Researcher: A methionine at the very tip of the chain forms part of this site on large ribosomal subunit protein uL29c, from Nemaliophycidae. The target sequence is: MKILSSSTIRTLDSKQIQVEIVNLKKILFDFRLKQATRQSIKPHLIQMYKRQLARVMTIEHQQNIGKNLST

The starting nanobody, numbered sequentially, is: QVQLVESGGGSVQAGGSLRLSCAASGSTSSIRTMAWFRQAPGKGREGVAVIDKYGNYVDAVKGRFTISQDNAKNTLYLQMNSLKPEDTAMYYCAASGVLFELGPSFSDEDFLYWGQGTQVTVSS

Folding the sequences together gives this model.
């Protein structure tokens, strides 16, 4: 399966986007702890979570730019 | 950390039904997508059904298997009807912390958390 597209992420409201950013950062932090304790994590999963976080943060930024222009 | 435990497997005659359960514990608020996979002897692990936190779902065995969830119990279900001998496999519960564009083809490589599996055997 593909992670959520930018168009699908744009259907989320700003609160949902913040919640997803926090969740993805928590999971990526847990990956760093597992690597520090020599637990194996497939590189594909690490990249998947990084890509999802990058997309959600880009959409958050675009929404913030739009919000600032409206003010 | 998320722990997944499957139950409800067993032996059944062809045409019969089983209901599998998967109890999730630990950091369950981080779960976004859950799925059932199965692995028959000598075969790779294949996706059976997938559901996300918003209730969107896809099943690969149309008309026979139904995926559902109980939010209050943190439990995933698979209702298996009209079972056939080819449904004989080890059935696994899996979970992911990401949302996906759901489709009928999903890979076990996309899932972070796994249960130990429950055996389903369908005799003719």
């Amino acid at each position: 399966m593909k992670i959520l597209s930018s168009s699908t992420i744009r259907t989320l409201d700003s609160k949902q986007i913040q919640v997803e950013i926090v969740n993805l950062k928590k999971i990526l932090f847990d990956f760093r702890l597992k690597q520090a304790t020599r637990q194996s994590i497939k590189p594909h999963l690490i990249q998947m979570y990084k890509r999802q976080l990058a997309r959600v943060m880009t959409i958050e930024h675009q929404q913030n730019i739009g919000k600032n222009l409206s003010t | 950390q998320v722990q997944l435990v499957e139950s409800g497997g067993g032996s059944v005659q062809a045409g019969g039904s089983l209901r599998l359960s998967c109890a999730a514990s630990g950091s369950t608020s981080s779960i976004r997508t859950m799925a059932w996979f199965r692995q028959a002897p000598g075969k790779g692990r294949e996706g059976v059904a997938v559901i996300d936190k918003y209730g969107n779902y896809v099943d690969a065995v149309k008309g026979r298997f139904t995926i559902s969830q109980d939010n209050a119990k943190n439990t995933l279900y698979l209702q298996m009807n009209s079972l056939k001998p080819e449904d004989t496999a080890m059935y696994y519960c899996a979970a992911s912390g990401v949302l996906f564009e759901l489709g009928p083809s999903f890979s076990d490589e996309d899932f972070l958390y796994w249960g130990q599996g429950t055996q389903v055997t369908v005799s003719s």

How do they meet?

Modeller: The binder's CDR3 loop runs along the target's first residues, from Met1, and reaches the helix carrying Met48 and Tyr49. CDR1 meets the target's Glu20 and Asn23. All structures and effects on binding here are a model's predictions, not measurements.

Researcher: If a candidate with p.Phe100Tyr were built, would it beat the starting design?

Modeller: Probably not; they are predicted to be even. Either ring at this CDR3 position rests against the target's Met1, Lys2, Ile3 and Met48, so the added hydroxyl seems tolerated. Phe100 stays.

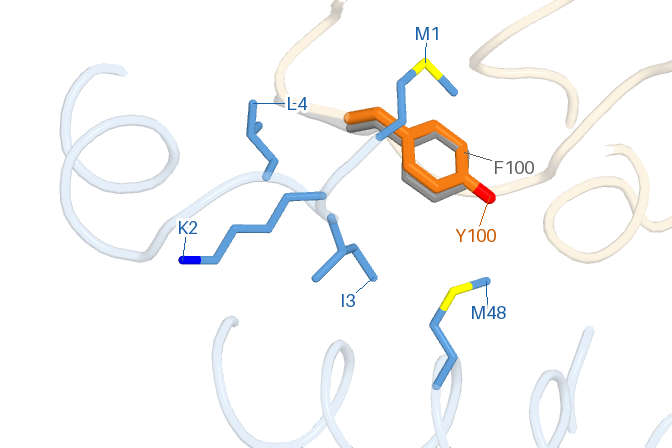
The p.Phe100Tyr change beside target Met1, Ile3 and Met48, with the old side chain gray, the new one orange and target residues blue. The close-ups each come from a single predicted structure, whose polar contacts are dashed; some don't hold up in repeat predictions, and the text doesn't count them.

Researcher: Is p.Gly97Asp/p.Phe111Tyr predicted to be a poorer binder?

Modeller: Yes, far poorer, with no reliable placement on the target. In CDR3, Gly97's backbone hydrogen-bonds to the target's Asn23 and Tyr49, and Phe111 touches its Met1. Aspartate may crowd that close approach, but either change could be responsible.

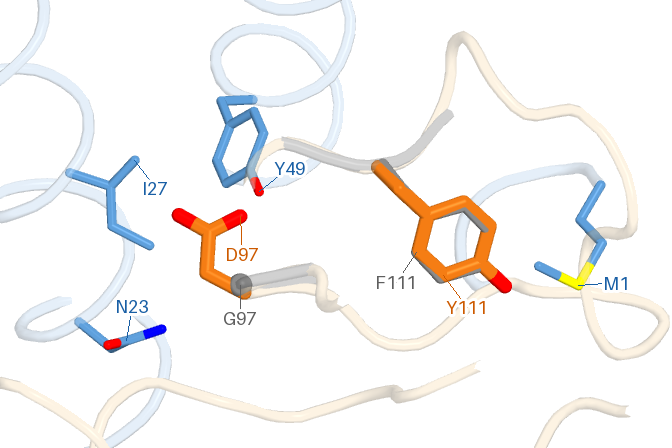
The p.Gly97Asp/p.Phe111Tyr variant laid onto the earlier pose, near target Met1, Asn23 and Tyr49.

Researcher: Would you label p.Leu99Asp/p.Phe100Tyr a gain, a loss or neutral?

Modeller: A large predicted loss, and the complex becomes uncertain. Since Tyr100 alone is tolerated, suspicion falls on Asp99. The original leucine pairs its backbone with the target's Leu4 and lies against that side chain, a greasy contact ill suited to a charge.

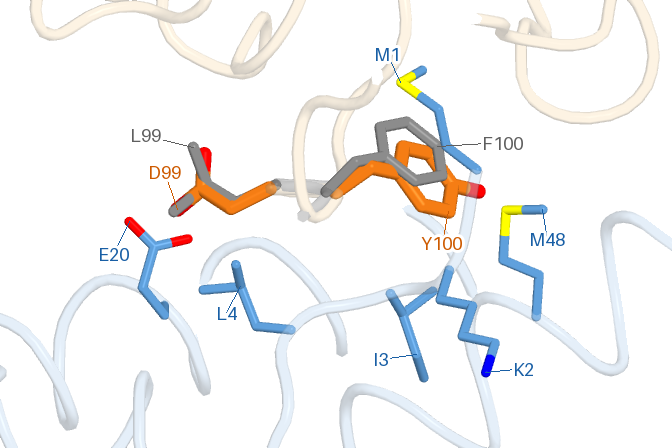
The p.Leu99Asp/p.Phe100Tyr variant laid onto the earlier pose, near target Ile3, Leu4 and Met48.

Researcher: Is p.Gly103Ser worth pursuing?

Modeller: Yes, it is predicted to bind better and becomes the best design so far. Both residues only graze the target's Met1, and the binder's Asp110 loses its hydrogen bond to target His44, so the contacts don't explain the gain. Serine may restrain CDR3 more than flexible glycine does.

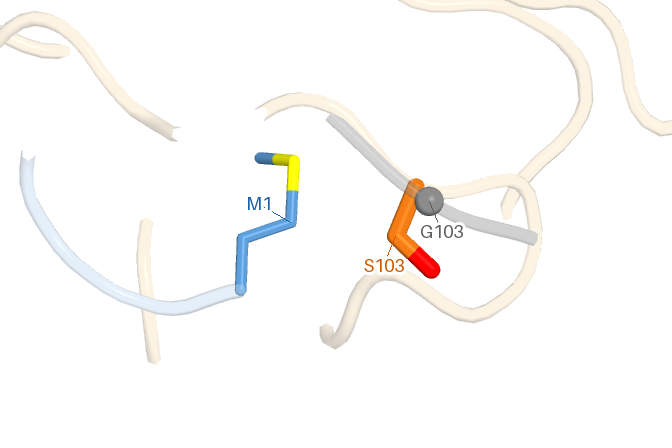
The p.Gly103Ser change beside target Met1.

Researcher: Would adding p.Asp110Leu beat the best design so far?

Modeller: Probably not; it is expected to fall far short. Leucine finds the target's Ile3 and Met48 but gives up aspartate's hydrogen bond to the Met1 backbone. The binder's Leu99 also switches its backbone pairing from target Leu4 to Ser5, suggesting that Asp110 helps keep CDR3 aligned.

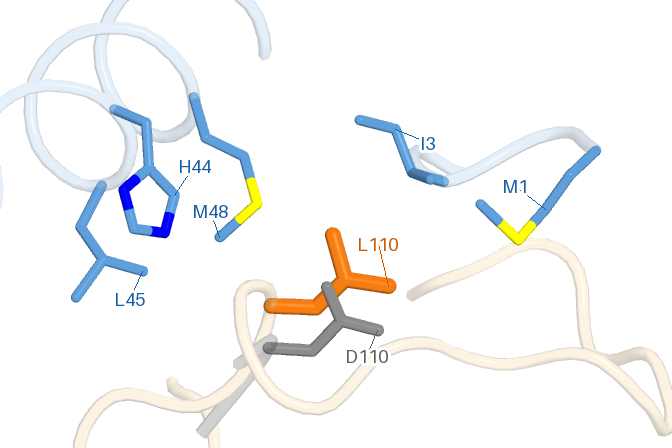
The p.Asp110Leu change among target Met1, Ile3 and Met48.

Researcher: Does p.Glu101Met make a poorer binder?

Modeller: Yes, a much poorer one in the prediction, with no trustworthy pose. The binder's Glu101 pairs its backbone with target Lys2, leans on Leu4 and hydrogen-bonds to Ser5 and Thr8. Methionine has similar reach but lacks the carboxylate, which probably matters beside those hydroxyls.

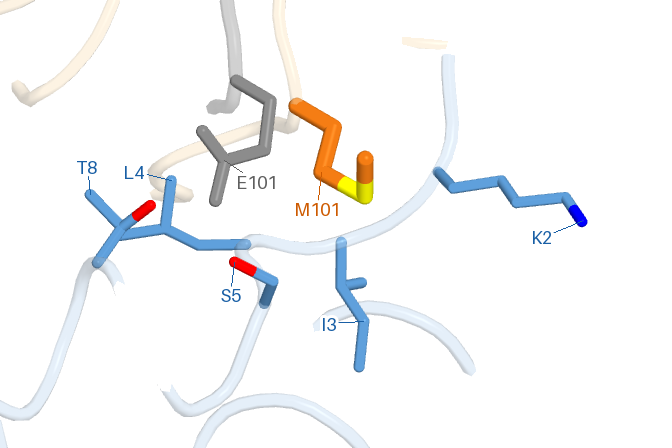
The p.Glu101Met change near target Lys2, Ser5 and Thr8.

Researcher: Gain, loss or neutral for p.Phe100Trp/p.Glu109Ile?

Modeller: A large computed loss, without a dependable complex. Tryptophan may be too bulky for Phe100's place between the target's first residues and Met48. Glu109, also in CDR3, only brushes target His44 and Leu45, but its replacement could still contribute.

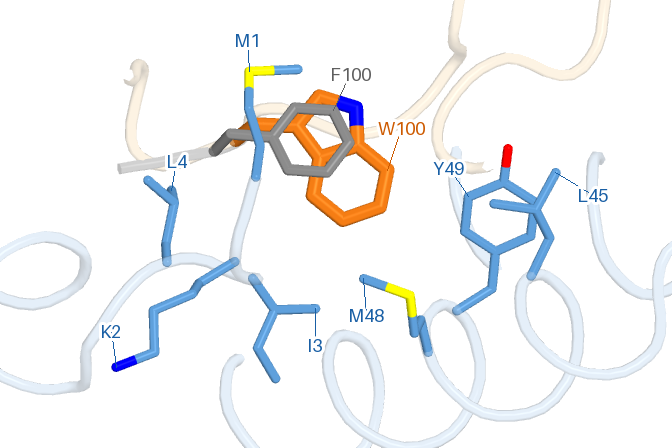
The p.Phe100Trp change near target Met1, Ile3 and Met48.

Researcher: Should we pursue p.Tyr54Gln/p.Val98Asn?

Modeller: No, predicted binding is far worse and the pose is unresolved. Tyr54 in CDR2 contacts the target's Leu12, Gln16 and Glu20, hydrogen-bonding to the last, while Val98 in CDR3 sits against its Met48, Tyr49 and Gln52. Both changes trade hydrophobic surface for an amide, and their effects can't be separated.

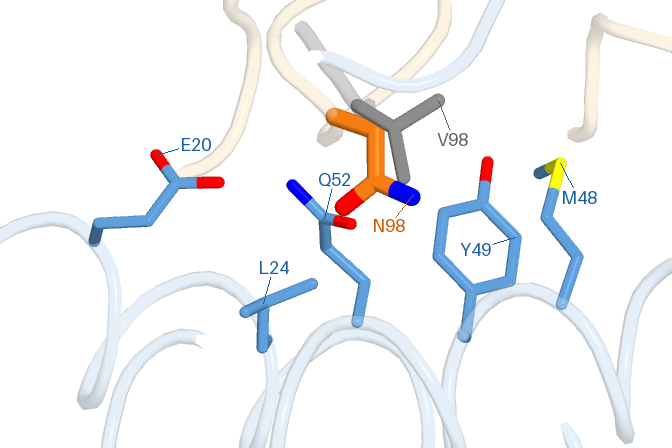
The p.Val98Asn change near target Met48, Tyr49 and Gln52.

Researcher: If built, would p.Ser30Gln/p.Glu101Ser overtake the best design so far?

Modeller: Probably not; the prediction has it falling short. Gln30 in CDR1 keeps serine's contact with target Ile27 and adds a hydrogen bond to target Asp30. Ser101 retains the backbone pairing with target Lys2 but no longer reaches Leu4, Ser5 or Thr8, the likelier cause.

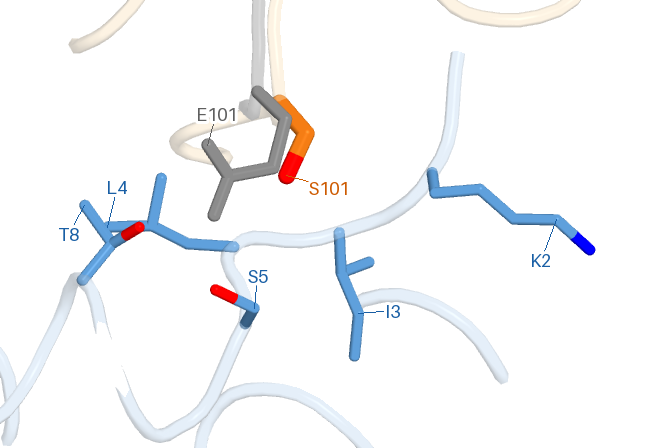
The p.Glu101Ser change near target Leu4, Ser5 and Thr8.

Researcher: Is p.Tyr57Arg/p.Ser96Ala a poorer binder?

Modeller: No, it is predicted to be better, and both changes carry forward. Position 57 in CDR2 makes no lasting target contact with either residue. In CDR3, Ala96 gives up serine's hydrogen bond to target Tyr49, so that bond appears dispensable. The contacts explain neither the gain nor which change supplies it.

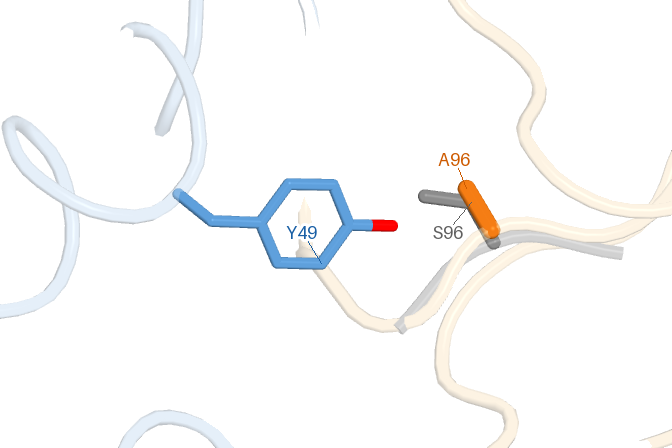
The p.Ser96Ala change beside target Tyr49.

Researcher: How would you label p.Leu102Val?

Modeller: A large predicted loss. Leucine at this CDR3 position touches the target's Met1, whereas the shorter valine has no stable contact. The binder's Val50 also leaves Met1, and its Leu99 loses the backbone pairing with target Leu4. Leucine's reach may help hold the target's tip in place.

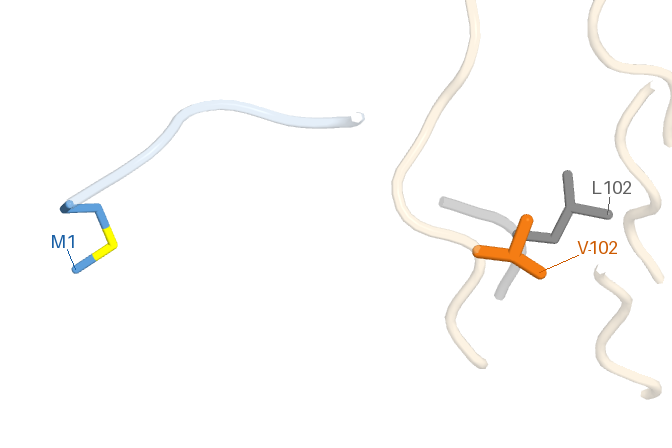
The p.Leu102Val change beside target Met1.

Researcher: Is there reason to pursue p.Gly97Phe/p.Ser105Thr?

Modeller: No, it is expected to bind worse. Phe97 gains contact with target Ile27 and keeps the backbone bond to Asn23, but loses the one to Tyr49. The binder's Leu99 also unpairs from target Leu4. Position 105 stays off the target, so bulk at 97 is the likelier, though unproven, cause.

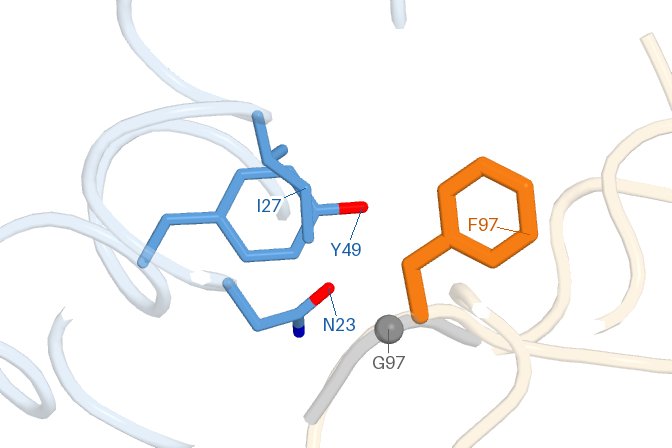
The p.Gly97Phe change among target Asn23, Ile27 and Tyr49.

Researcher: Would a p.Leu99Tyr candidate beat the best design so far?

Modeller: Probably not; its predicted binding is weaker. Tyrosine keeps both the backbone pairing and the packing with target Leu4. However, the binder's Glu101 loses its hydrogen bonds to target Ser5, and its Arg32 stops packing against target Glu20. The larger ring may displace its neighbours.

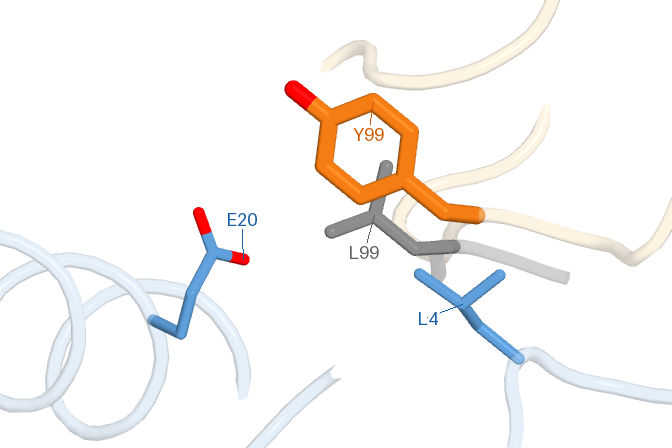
The p.Leu99Tyr change near target Leu4 and Glu20.

Researcher: Is p.Ser30His a poorer binder?

Modeller: Yes, far poorer by prediction. Histidine still touches target Ile27, but serine's backbone bond to target Asn23 gives way to a side-chain bond. Farther off, the binder's Leu99 unpairs from target Leu4 and its Phe100 leaves target Lys2. Accommodating the rigid ring may shift the whole binder.

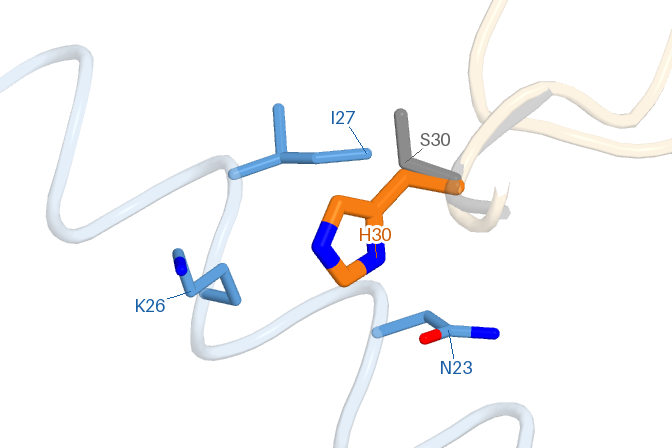
The p.Ser30His change beside target Asn23 and Ile27.

Researcher: Is p.Ser27Phe a gain, a loss or neutral?

Modeller: A large loss in the model. Ser27 in CDR1 only skims the target's Lys26, and phenylalanine finds no regular partner. The binder's Val98 and Asp110 even gain contact with target Met48, so the contacts leave this unexplained.

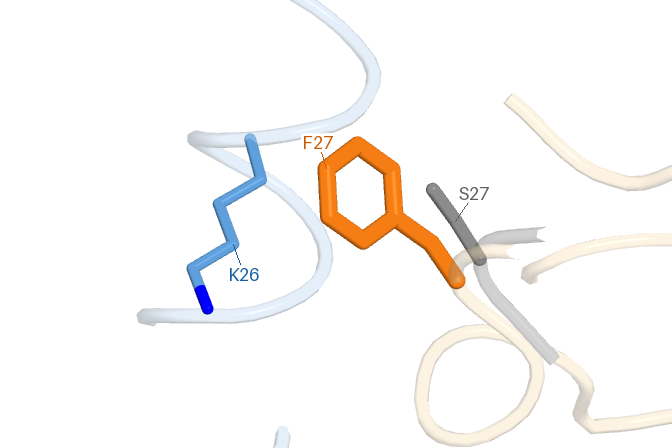
The p.Ser27Phe change near target Lys26.

Researcher: Is p.Ser30Lys/p.Tyr54Phe worth taking further?

Modeller: Yes, it is predicted to bind better, and both changes join the best design so far. Lys30 preserves the backbone bond to target Asn23 and the Ile27 contact, adding a salt bridge with target Asp30. Phe54 rests on target Leu12 as tyrosine did. Both suit their surroundings, but neither can take the credit alone.

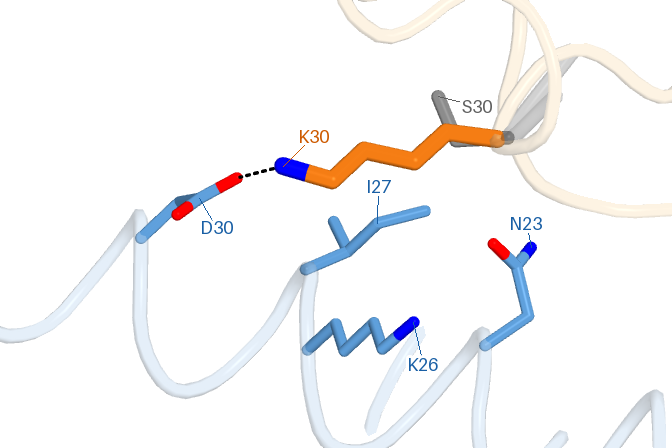
The p.Ser30Lys change near target Asn23, Ile27 and Asp30.

Researcher: If built, would p.Glu101Asp/p.Glu109Ile do better than that?

Modeller: Probably not; it is predicted to fall far short. Asp101 still hydrogen-bonds to target Ser5 but loses Thr8, and its backbone pairs with Ile3 instead of Lys2. Ile109 gains contact with target His44. The slipped pairing suggests that glutamate's length matters as well as its charge, though Ile109 may share the blame.

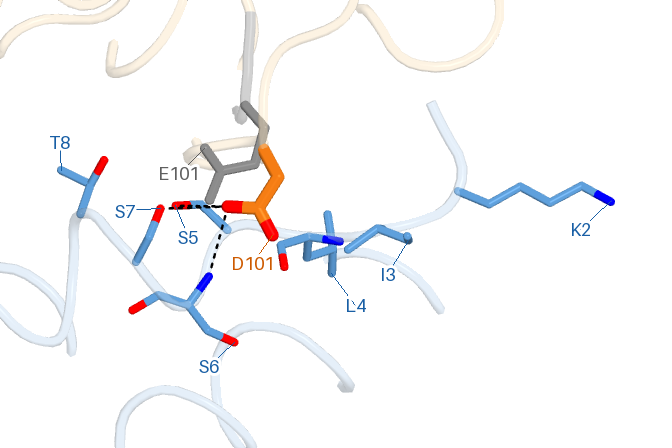
The p.Glu101Asp change along target Lys2, Ile3, Ser5 and Thr8.

Researcher: Is p.Lys30Ser/p.Pro104Ser a poorer binder?

Modeller: No, it is predicted to be equivalent, so it isn't adopted. Ser30 keeps the backbone bond to target Asn23 while losing Ile27 and the salt bridge to target Asp30. Position 104 in CDR3 has no persistent contact either way. Unless Ser104 compensates, that bridge adds little, and Phe54 may have mattered more in the earlier pair.

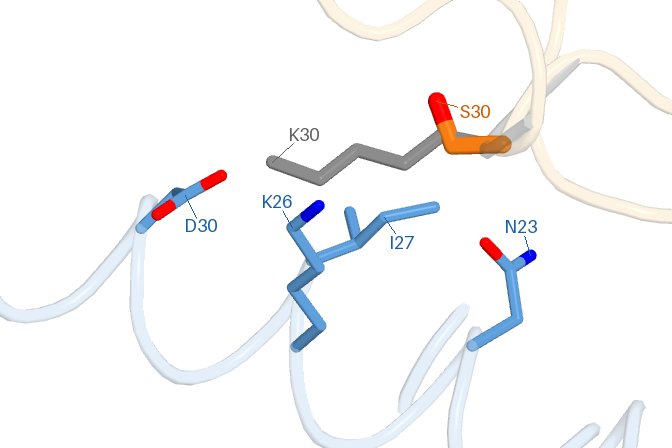
The p.Lys30Ser change near target Asn23, Ile27 and Asp30.

Researcher: Which label fits p.Phe100Gln?

Modeller: A large predicted loss. Glutamine gives up the ring's packing on target Met1, Lys2, Ile3 and Met48, merely grazing Ser5 and Met48. The binder's Leu99 also loses its backbone pairing with target Leu4. With tyrosine tolerated here, the aromatic ring seems to be what counts.

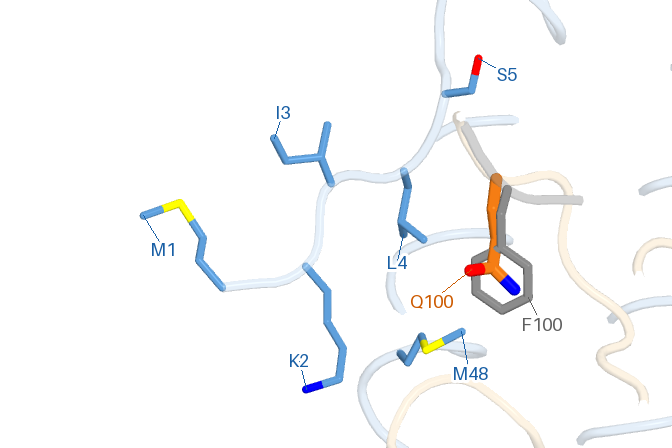
The p.Phe100Gln change near target Met1, Ile3, Ser5 and Met48.

Researcher: Which design is best overall?

Modeller: The one carrying p.Ser30Lys/p.Tyr54Phe/p.Tyr57Arg/p.Ser96Ala/p.Gly103Ser. It has a confidently modelled interface and is predicted to bind far better than the start. Its sequence is: QVQLVESGGGSVQAGGSLRLSCAASGSTSKIRTMAWFRQAPGKGREGVAVIDKFGNRVDAVKGRFTISQDNAKNTLYLQMNSLKPEDTAMYYCAAAGVLFELSPSFSDEDFLYWGQGTQVTVSS

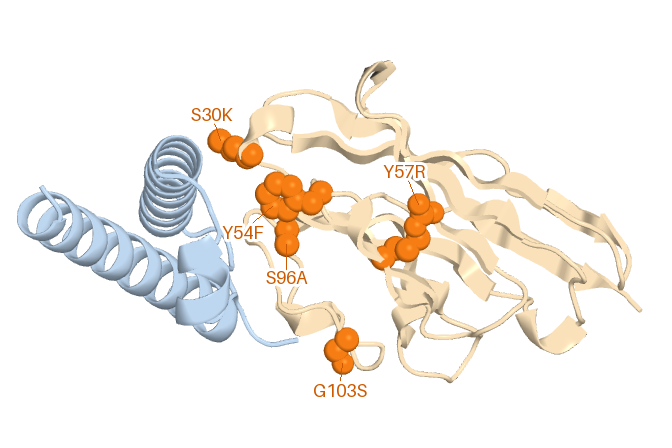
The final complex, with the target pale blue, the binder pale orange and side chains that differ from the start as orange spheres.

Researcher: What does this target want from a binder?

Modeller: The predictions favor a CDR3 that pairs backbone to backbone with the target's Lys2 and Leu4. On the binder, that goes with leucine at 99, phenylalanine or tyrosine at 100 between target Met1, Ile3 and Met48, and glutamate at 101 reaching target Ser5 and Thr8. Leu102 and Asp110 appear to help hold target Met1, one by packing and the other by hydrogen bonding.

Against the target's helices, the favored design keeps Gly97 and Val98 by Tyr49, Phe54 on Leu12, and Arg32 and Lys53 in salt bridges with Glu20, though none of these is varied alone. Lysine or serine suits binder position 30, each bonding to target Asn23 through its backbone. Ser103 and the Arg57/Ala96 pair are favored despite little direct contact.

The predictions argue against rings at binder positions 27 and 30, a charge or large ring at 99, an amide at 100, a shorter side chain at 102, and hydrophobic replacements at 101 or 110. New contacts rarely seem to make up for disturbing the pairing with the target's first residues.